Mutating a nanobody against PTS sugar transporter subunit IIB

The target is PTS sugar transporter subunit IIB from Mediterraneibacter.

Target sequence: MQGRPVKILIACGSGIATSTLAAQGVREICEERGIEAVIQKSNMSEVMSKASQVDIVFTTNMYREELPVPLMSVTALITGIGEEAVKKKCGDLLEEVASKI

Starting nanobody, numbered sequentially along the chain: DVQLVESGGGLVQAGGSLGLSCAASGTIYNIDIMGWYRQAPGKQREMVATSLRNGRTLYADSAKGRFTISRDNAKNTVYLQMNSLKPEDTAVYYCNYEVLDYYEEWHSYWGQGTQVTVSS

Computed backbone of the complex, before any changes:
């Protein structure tokens, strides 16, 4: 992987556990794909203001606003429902983002 | 309404063990996350251990190898077995249950807390 680490924002609604689990799941995907990343956590109310400072946003809650960077739900990494499809999609998106920085 | 009630806290000497439990009362179904958090005086509440619906568990680094989380879904009860306790484990321990609704909104439930005190 060339260039700088991917800046990732993980936004969660309420639980410390949800942000920790989402960050761990995303970190594992980056490791499996050989993607260098720096992960920042936030609450959902901070997403719009922080999105311009990162390359990609992952959420564990419904977020319907448009962002200047890619946005994807990773709730499946926590619930396990559809987890394999989300892991593939997340990894593919991260690779795409990493290729552009 | 839903109440979470912790039990099993108390005073124990360093190196000892305690088992915590937390039972839910009222109508609560399909709990996605069961977990244990703790808060020492003057510090922020921190995660200790969590148990996911898919069977995955997570532990804080300070708890790994010493604490074990387990859950009994039939009783809506979560447990924390704490071994090799240290004075720095002294805190109020809270159980937390979280449920994801159809709209991907998390609903969080907290217990009142149980004191764990580890004397040197």
């Amino acid at each position: 992987m060339q260039g700088r680490p991917v800046k990732i924002l993980i936004a969660c609604g309420s639980g410390i556990a949800t942000s920790t689990l989402a960050a761990q799941g995303v970190r594992e995907i980056c490791e499996e794909r050989g993607i260098e990343a720096v992960i920042q956590k936030s609450n959902m109310s901070e997403v719009m203001s922080k999105a311009s400072q990162v390359d990609i946003v992952f959420t564990t809650n419904m977020y319907r606003e448009e962002l200047p960077v890619p946005l994807m739900s990773v709730t499946a990494l926590i619930t396990g429902i559809g987890e394999e499809a989300v892991k593939k999609k997340c990894g593919d998106l991260l690779e795409e983002v990493a290729s552009k920085i | 309404d839903v109440q979470l009630v912790e039990s099993g806290g108390g005073l124990v000497q360093a190196g000892g063990s305690l088992g915590l439990s937390c039972a839910a009362s009222g109508t609560i179904y399909n709990i996605d996350i069961m977990g244990w958090y703790r808060q020492a005086p003057g510090k922020q509440r921190e995660m200790v251990a969590t148990s996911l619906r898919n069977g995955r568990t997570l532990y804080a680094d300070s708890a790994k190898g010493r604490f074990t989380i387990s859950r009994d879904n039939a009783k809506n009860t979560v447990y924390l077995q704490m071994n090799s306790l240290k004075p720095e484990d002294t805190a109020v321990y809270y159980c937390n249950y979280e449920v994801l609704d159809y709209y991907e909104e998390w609903h969080s439930y907290w217990g009142q807390g149980t004191q764990v005190t580890v004397s040197s």

All structures and outcomes here come from computation, not from experiment.

Q: Is there any binding benefit from Leu58 to Phe in the nanobody's CDR2, with Tyr103 to Phe in CDR3?

A: None. The pair is a predicted liability. In the parent, here the starting design, Leu58 rests against target Leu21 and Tyr103 grazes target Met62. The mutant cannot be placed reliably, so its contacts are unknown.

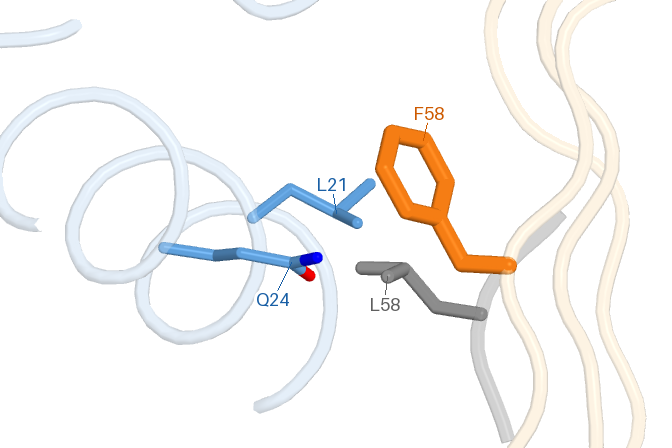
Leu58 to Phe, with the old side chain gray, the new one orange, and target Leu21 and Gln24 blue. Here and below, any dashes link polar atoms that lie close in one sampled model; the discussion ignores those that don't recur across predictions.

Q: Is binding preserved with Arg56 to Tyr and Leu58 to Ile, both in CDR2?

A: No, it is predicted to fall, and the pose is uncertain. Neutral tyrosine cannot keep Arg56's salt bridge to target Glu28, and isoleucine, branched nearer the backbone, may fit target Leu21 less well.

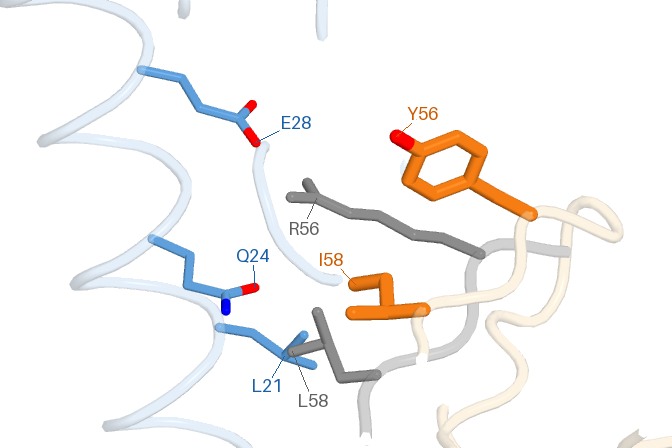
Arg56 to Tyr and Leu58 to Ile, with target Leu21, Gln24 and Glu28.

Q: Better, worse or tie: Leu52 to Val in CDR2, with Glu104 to Asp in CDR3?

A: A computed tie, so the parent stays. Valine still reaches target Leu21. The shorter aspartate loses a hydrogen bond to target Ser73 and only brushes target Asn61 and Met62, suggesting that this bond is dispensable.

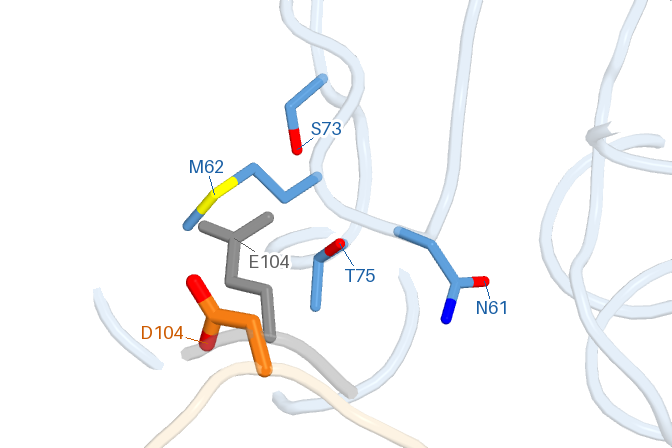
Glu104 to Asp, with target Asn61, Met62 and Ser73.

Q: Does binding benefit from Glu104 to Gly and Trp106 to Gly in CDR3?

A: No, it is expected to suffer. The parent's Trp106 lies against target Thr18 and Ile78 and hydrogen-bonds to the target's Thr60 backbone. Two glycines remove side-chain contacts and may loosen the loop. No dependable pose emerges.

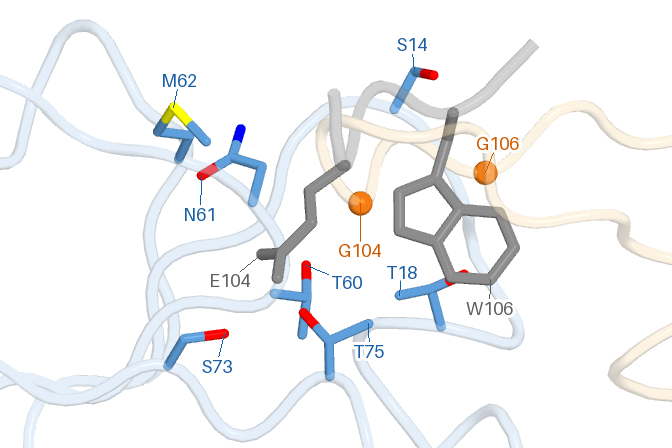
Glu104 to Gly and Trp106 to Gly, with target Thr18, Thr60, Met62 and Ser73.

Q: Does binding hold up with Ile33 to Tyr in CDR1 and Arg53 to His in CDR2?

A: No, modelled binding is reduced. In the parent, Ile33 meets target Ile78, while Arg53 skims target Thr79 and Ile81. Tyrosine may be too bulky here, though the mutant's placement is too doubtful to tell.

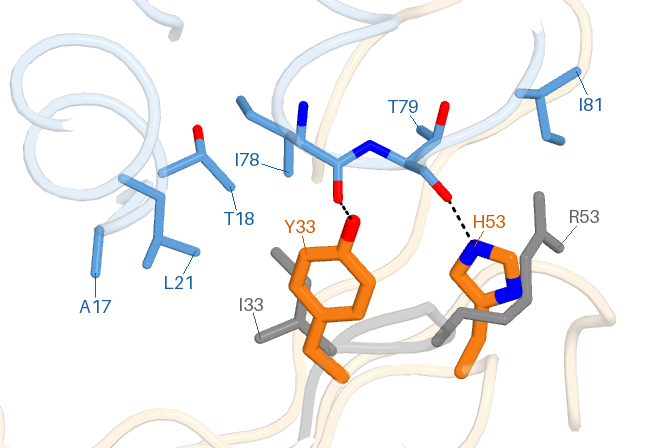
Ile33 to Tyr and Arg53 to His, with target Ile78, Thr79 and Ile81.

Q: How do Glu98 to Arg and Tyr102 to Asp, together in CDR3, rank against the parent?

A: Worse in the prediction, with no settled pose. Tyr102 has no lasting contact, but Glu98 lightly touches target Ser14, Gly15 and Thr18, where a long, positive side chain may be unwelcome.

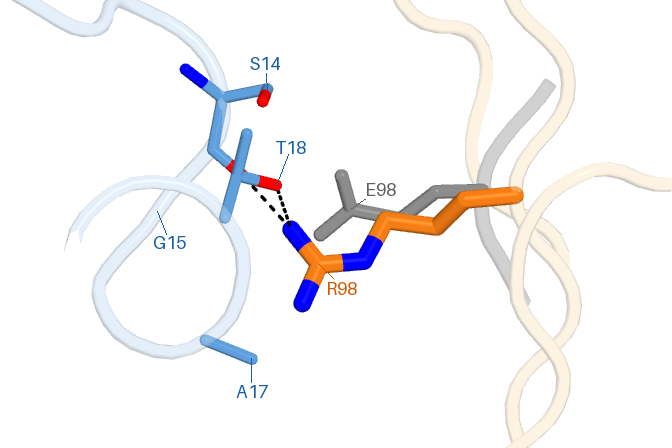
Glu98 to Arg, with target Ser14, Gly15, Ala17 and Thr18.

Q: Is anything gained from Glu104 to Ala with Trp106 to Thr?

A: No, this is a predicted loss. Alanine cannot hydrogen-bond to target Ser73, and threonine is probably too small to span target Thr18 and Ile78 as tryptophan does. The new contacts are unresolved.

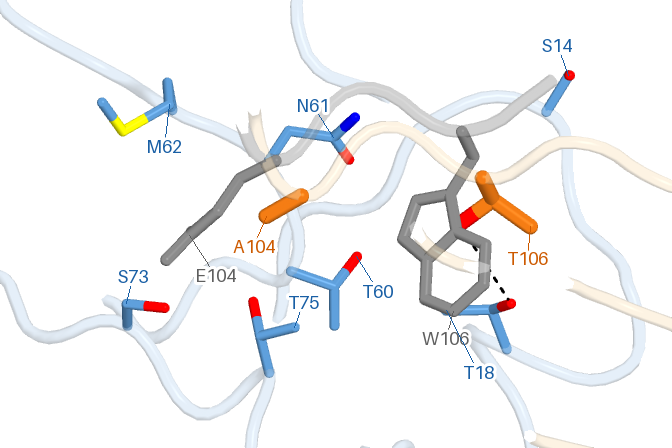
Glu104 to Ala and Trp106 to Thr, with target Thr18, Thr60, Met62 and Ser73.

Q: Is binding preserved with Leu58 to Arg and Tyr103 to Val?

A: No, it is computed to weaken, and the fit is uncertain. Charged arginine may be a poor partner for target Leu21, although losing Tyr103's light touch on target Met62 could also matter.

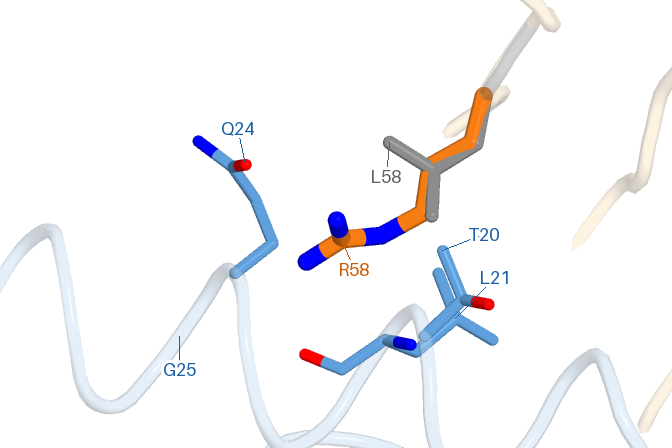
Leu58 to Arg laid onto the parent's pose, with target Thr20, Leu21 and Gln24.

Q: Better, worse or tie: Leu100 to Gln with Glu104 to Leu, both in CDR3?

A: Worse, by prediction. The mutations make the side chain against target Thr75 polar and the one beside target Met62 and Ser73 nonpolar. Without a trustworthy pose, the cause stays open.

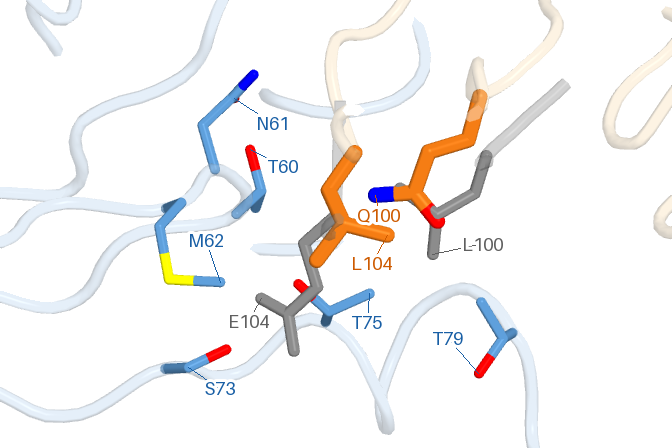
Leu100 to Gln and Glu104 to Leu, with target Met62, Ser73 and Thr75.

Q: Is there any benefit from Leu52 to Val, now with Ser108 to Asn in CDR3?

A: Yes, a predicted benefit, and this mutant becomes the parent. Val52 keeps the contact with target Leu21. Where serine had no steady partner, the longer Asn108 hydrogen-bonds to target Ser14, a plausible source of the gain. Arg56 also adds a hydrogen bond to the target's Ile78 backbone.

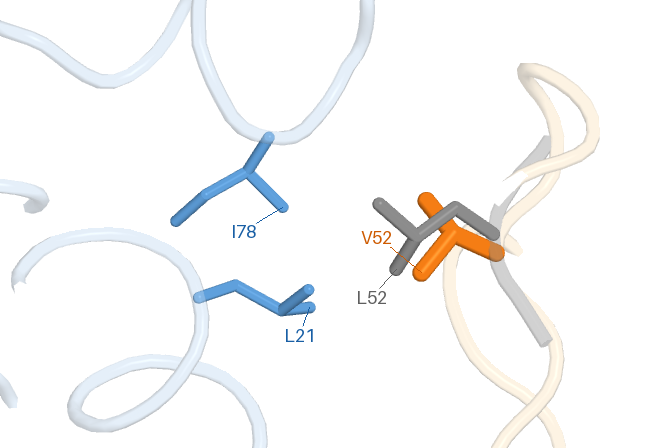
Leu52 to Val, with target Leu21 and Ile78.

Q: Is binding maintained with Ile33 to Ala and Leu100 to Phe?

A: No, it is predicted to drop sharply, leaving no credible pose. The parent's Ile33 nestles among target Ala17, Leu21 and Ile78, where alanine would probably leave a gap. Leu100 only grazes target Thr75 and Thr79, and a rigid ring may fit poorly there.

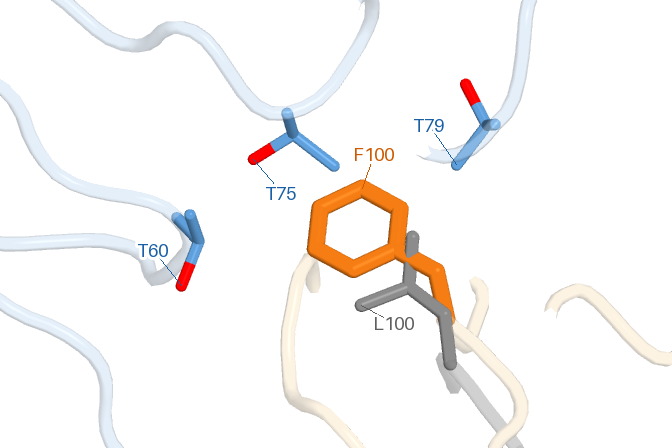
Leu100 to Phe, with target Thr60, Thr75 and Thr79.

Q: Better, worse or tie: Val99 to Tyr with Glu104 to Ile, both in CDR3?

A: Better in the model, and both are kept. Position 99 has no steady contact before or after. Ile104 retains the backbone-to-backbone hydrogen bond with target Met62 and adds packing against target Asn61 and Met62, which may explain the improvement. Elsewhere, Ile31 and Asn54 engage target Thr79 and Trp106 presses on target Thr60, while Ile33 loses target Ile78 and Val52 loses target Leu21.

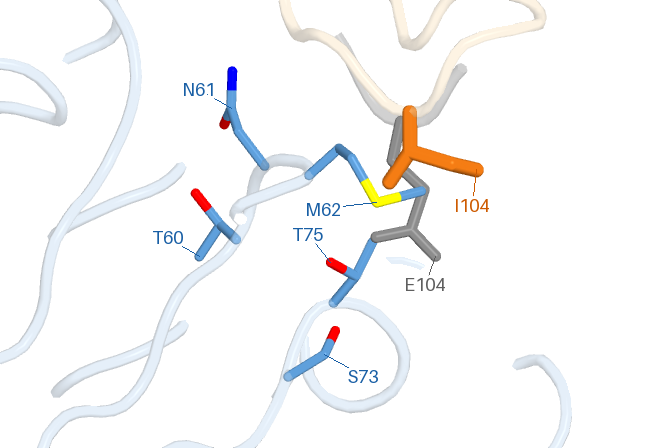
Glu104 to Ile, with target Asn61, Met62 and Ser73.

Q: Does binding benefit from Leu58 to Lys with Tyr103 to Leu?

A: No, the pair is a computed liability. Lys58 keeps target Leu21 and forms a salt bridge with target Glu28, but gives up target Thr20. Position 103 still just brushes target Met62. Packing against target Ala17 passes from Ile33 and Thr50 to Tyr37 and Glu98. The new charge pair apparently does not repay what is lost.

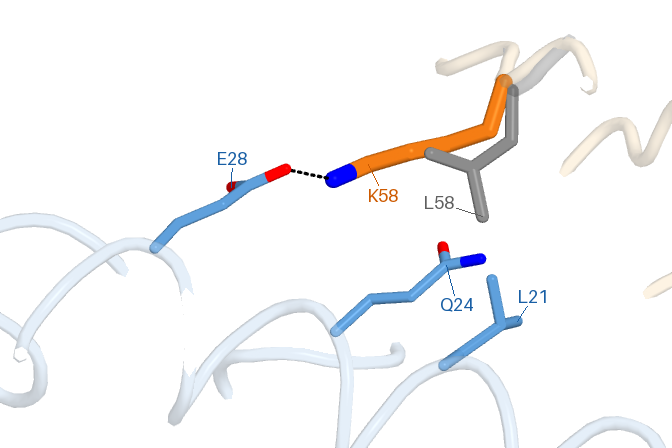
Leu58 to Lys, with the parent laid onto the new pose beside target Leu21, Gln24 and Glu28.

Q: Is binding preserved with Arg56 to His and Leu100 to Val?

A: No, it is expected to decline. In this parent, Arg56 hydrogen-bonds to the target's Leu77 backbone and forms a salt bridge with target Glu83. Histidine, shorter and mostly neutral, scarcely reaches that glutamate. Val100 loses leucine's faint contacts, and Trp106 no longer presses on target Thr60.

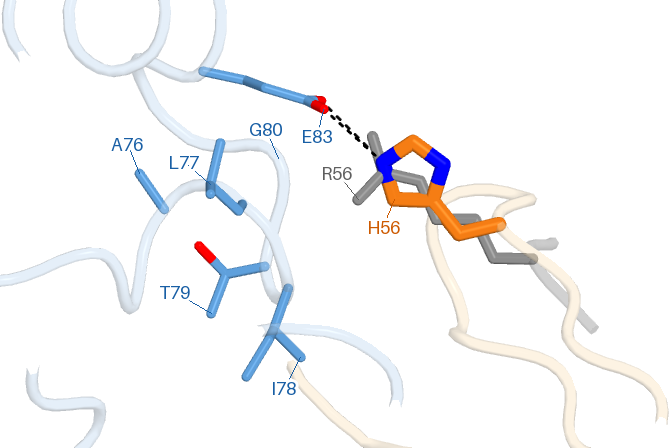
Arg56 to His, with target Leu77 and Glu83.

Q: How does Arg56 to Tyr with Leu58 to Tyr compare with the parent?

A: Worse, as modelled. Tyr56 lies against target Gly80 and Glu83 and hydrogen-bonds to the latter, but lacks arginine's salt bridge and backbone bond. Tyr58 keeps target Leu21 and loses target Thr20. Either exchange could be responsible.

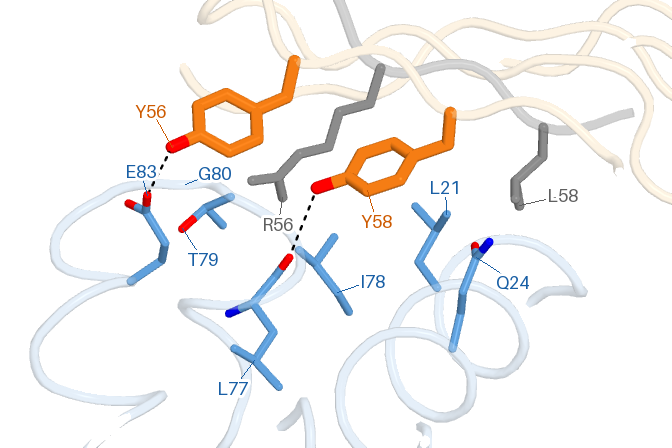
Arg56 to Tyr and Leu58 to Tyr, with target Leu21, Gly80 and Glu83.

Q: Is anything gained from Leu58 to Ser with Leu100 to Asn?

A: Nothing. The predicted loss is large, and the mutant finds no reliable placement. Both leucines become smaller and polar, and serine probably cannot cover target Thr20 and Leu21 as Leu58 does.

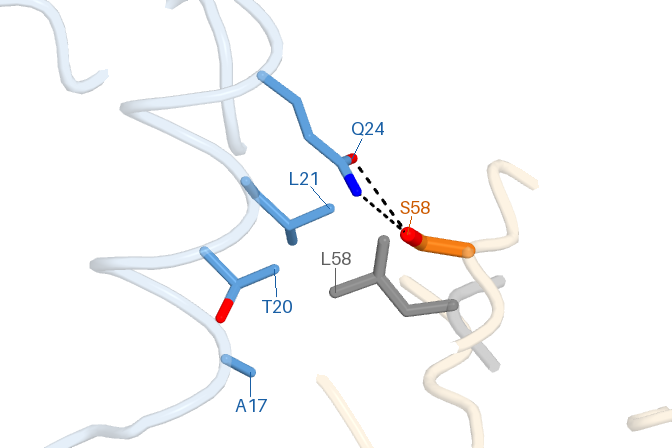
Leu58 to Ser, with target Thr20, Leu21 and Gln24.

Q: Is binding preserved with Asn30 to Ser in CDR1 and Asn54 to Gly in CDR2?

A: Preserved and improved, by prediction, so both carry forward. Position 30 has no steady contact either way, and Gly54 gives up a hydrogen bond to the target's Thr79 backbone. Arg56 trades its bond to target Leu77 for a salt bridge with target Glu28, Trp106 gains target Thr75, and Ile33 loses target Ala17. Glycine may let CDR2 settle differently.

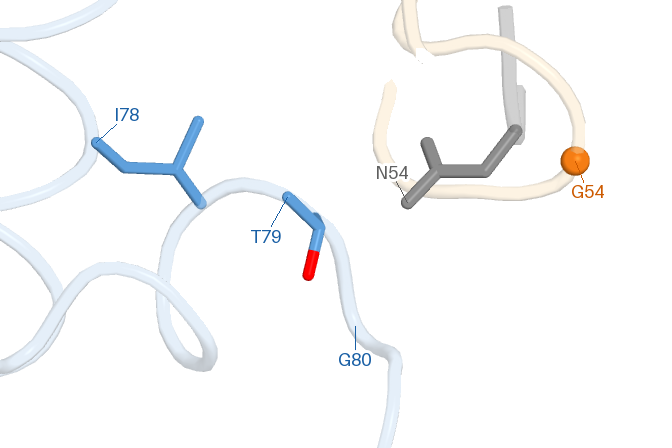
Asn54 to Gly, with target Ile78, Thr79 and Gly80.

Q: Better, worse or tie: Tyr29 to Ser in CDR1, with Tyr102 to Asp in CDR3?

A: Better, as computed, and both are kept. Neither position steadily touches the target before or after, so their own contacts do not explain it. Elsewhere, Val52 regains target Leu21, Glu98 meets target Ala17 and hydrogen-bonds to the target's Ile16 backbone, and Trp106 loses target Thr75.

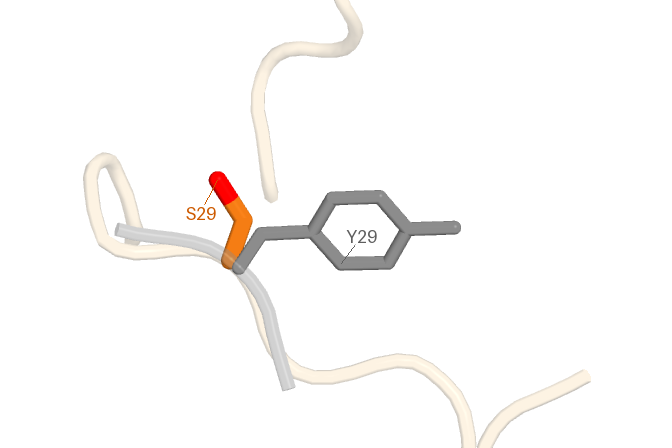
Tyr29 to Ser, with no target residue near enough to draw.

That mutant is the best design overall and is predicted to bind far better than the start. It carries Tyr29 to Ser, Asn30 to Ser, Leu52 to Val, Asn54 to Gly, Val99 to Tyr, Tyr102 to Asp, Glu104 to Ile and Ser108 to Asn.

Final sequence: DVQLVESGGGLVQAGGSLGLSCAASGTISSIDIMGWYRQAPGKQREMVATSVRGGRTLYADSAKGRFTISRDNAKNTVYLQMNSLKPEDTAVYYCNYEYLDDYIEWHNYWGQGTQVTVSS

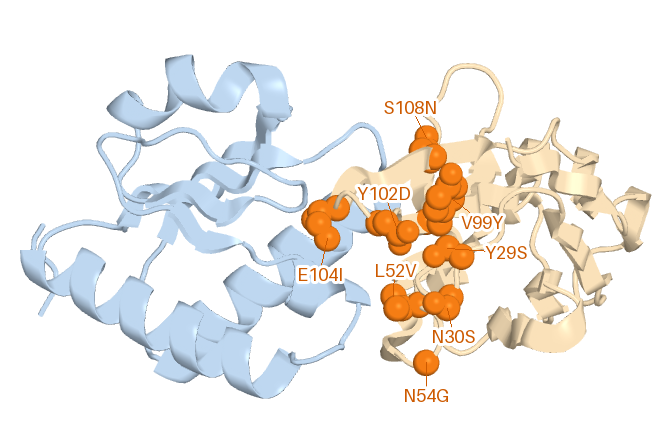
The final complex, with the target pale blue, the nanobody pale orange and the mutated side chains as orange spheres.

The predictions favor aliphatic cover for target Leu21, supplied by binder Val52 and Leu58, with a long, positive Arg56 reaching target Glu28. They also favor a large aromatic Trp106 against target Thr18, Thr60, Ile78 and Thr79. Binder Ile104 suits target Asn61 and Met62, though hydrophobicity there is no guarantee, since the pair containing Leu104 fares worse.

In the confidently modelled final interface, acidic Glu98 hydrogen-bonds to target Thr18 and the backbone of target Ile16 and Ala17, at a helix start where negative charge is generally welcome. Framework Tyr37 and Trp110 cover target Ile16, and Ile31 covers target Thr79 and Ile81. Polar Glu105 bonds to target Asn61, and Asn108 now rests on target Gly15.

The predictions argue against shrinking binder Trp106, reversing the charge of Glu98, or replacing Ile33, Arg56, Leu58 or Leu100. Because every mutation comes paired with another, each of these preferences remains an inference.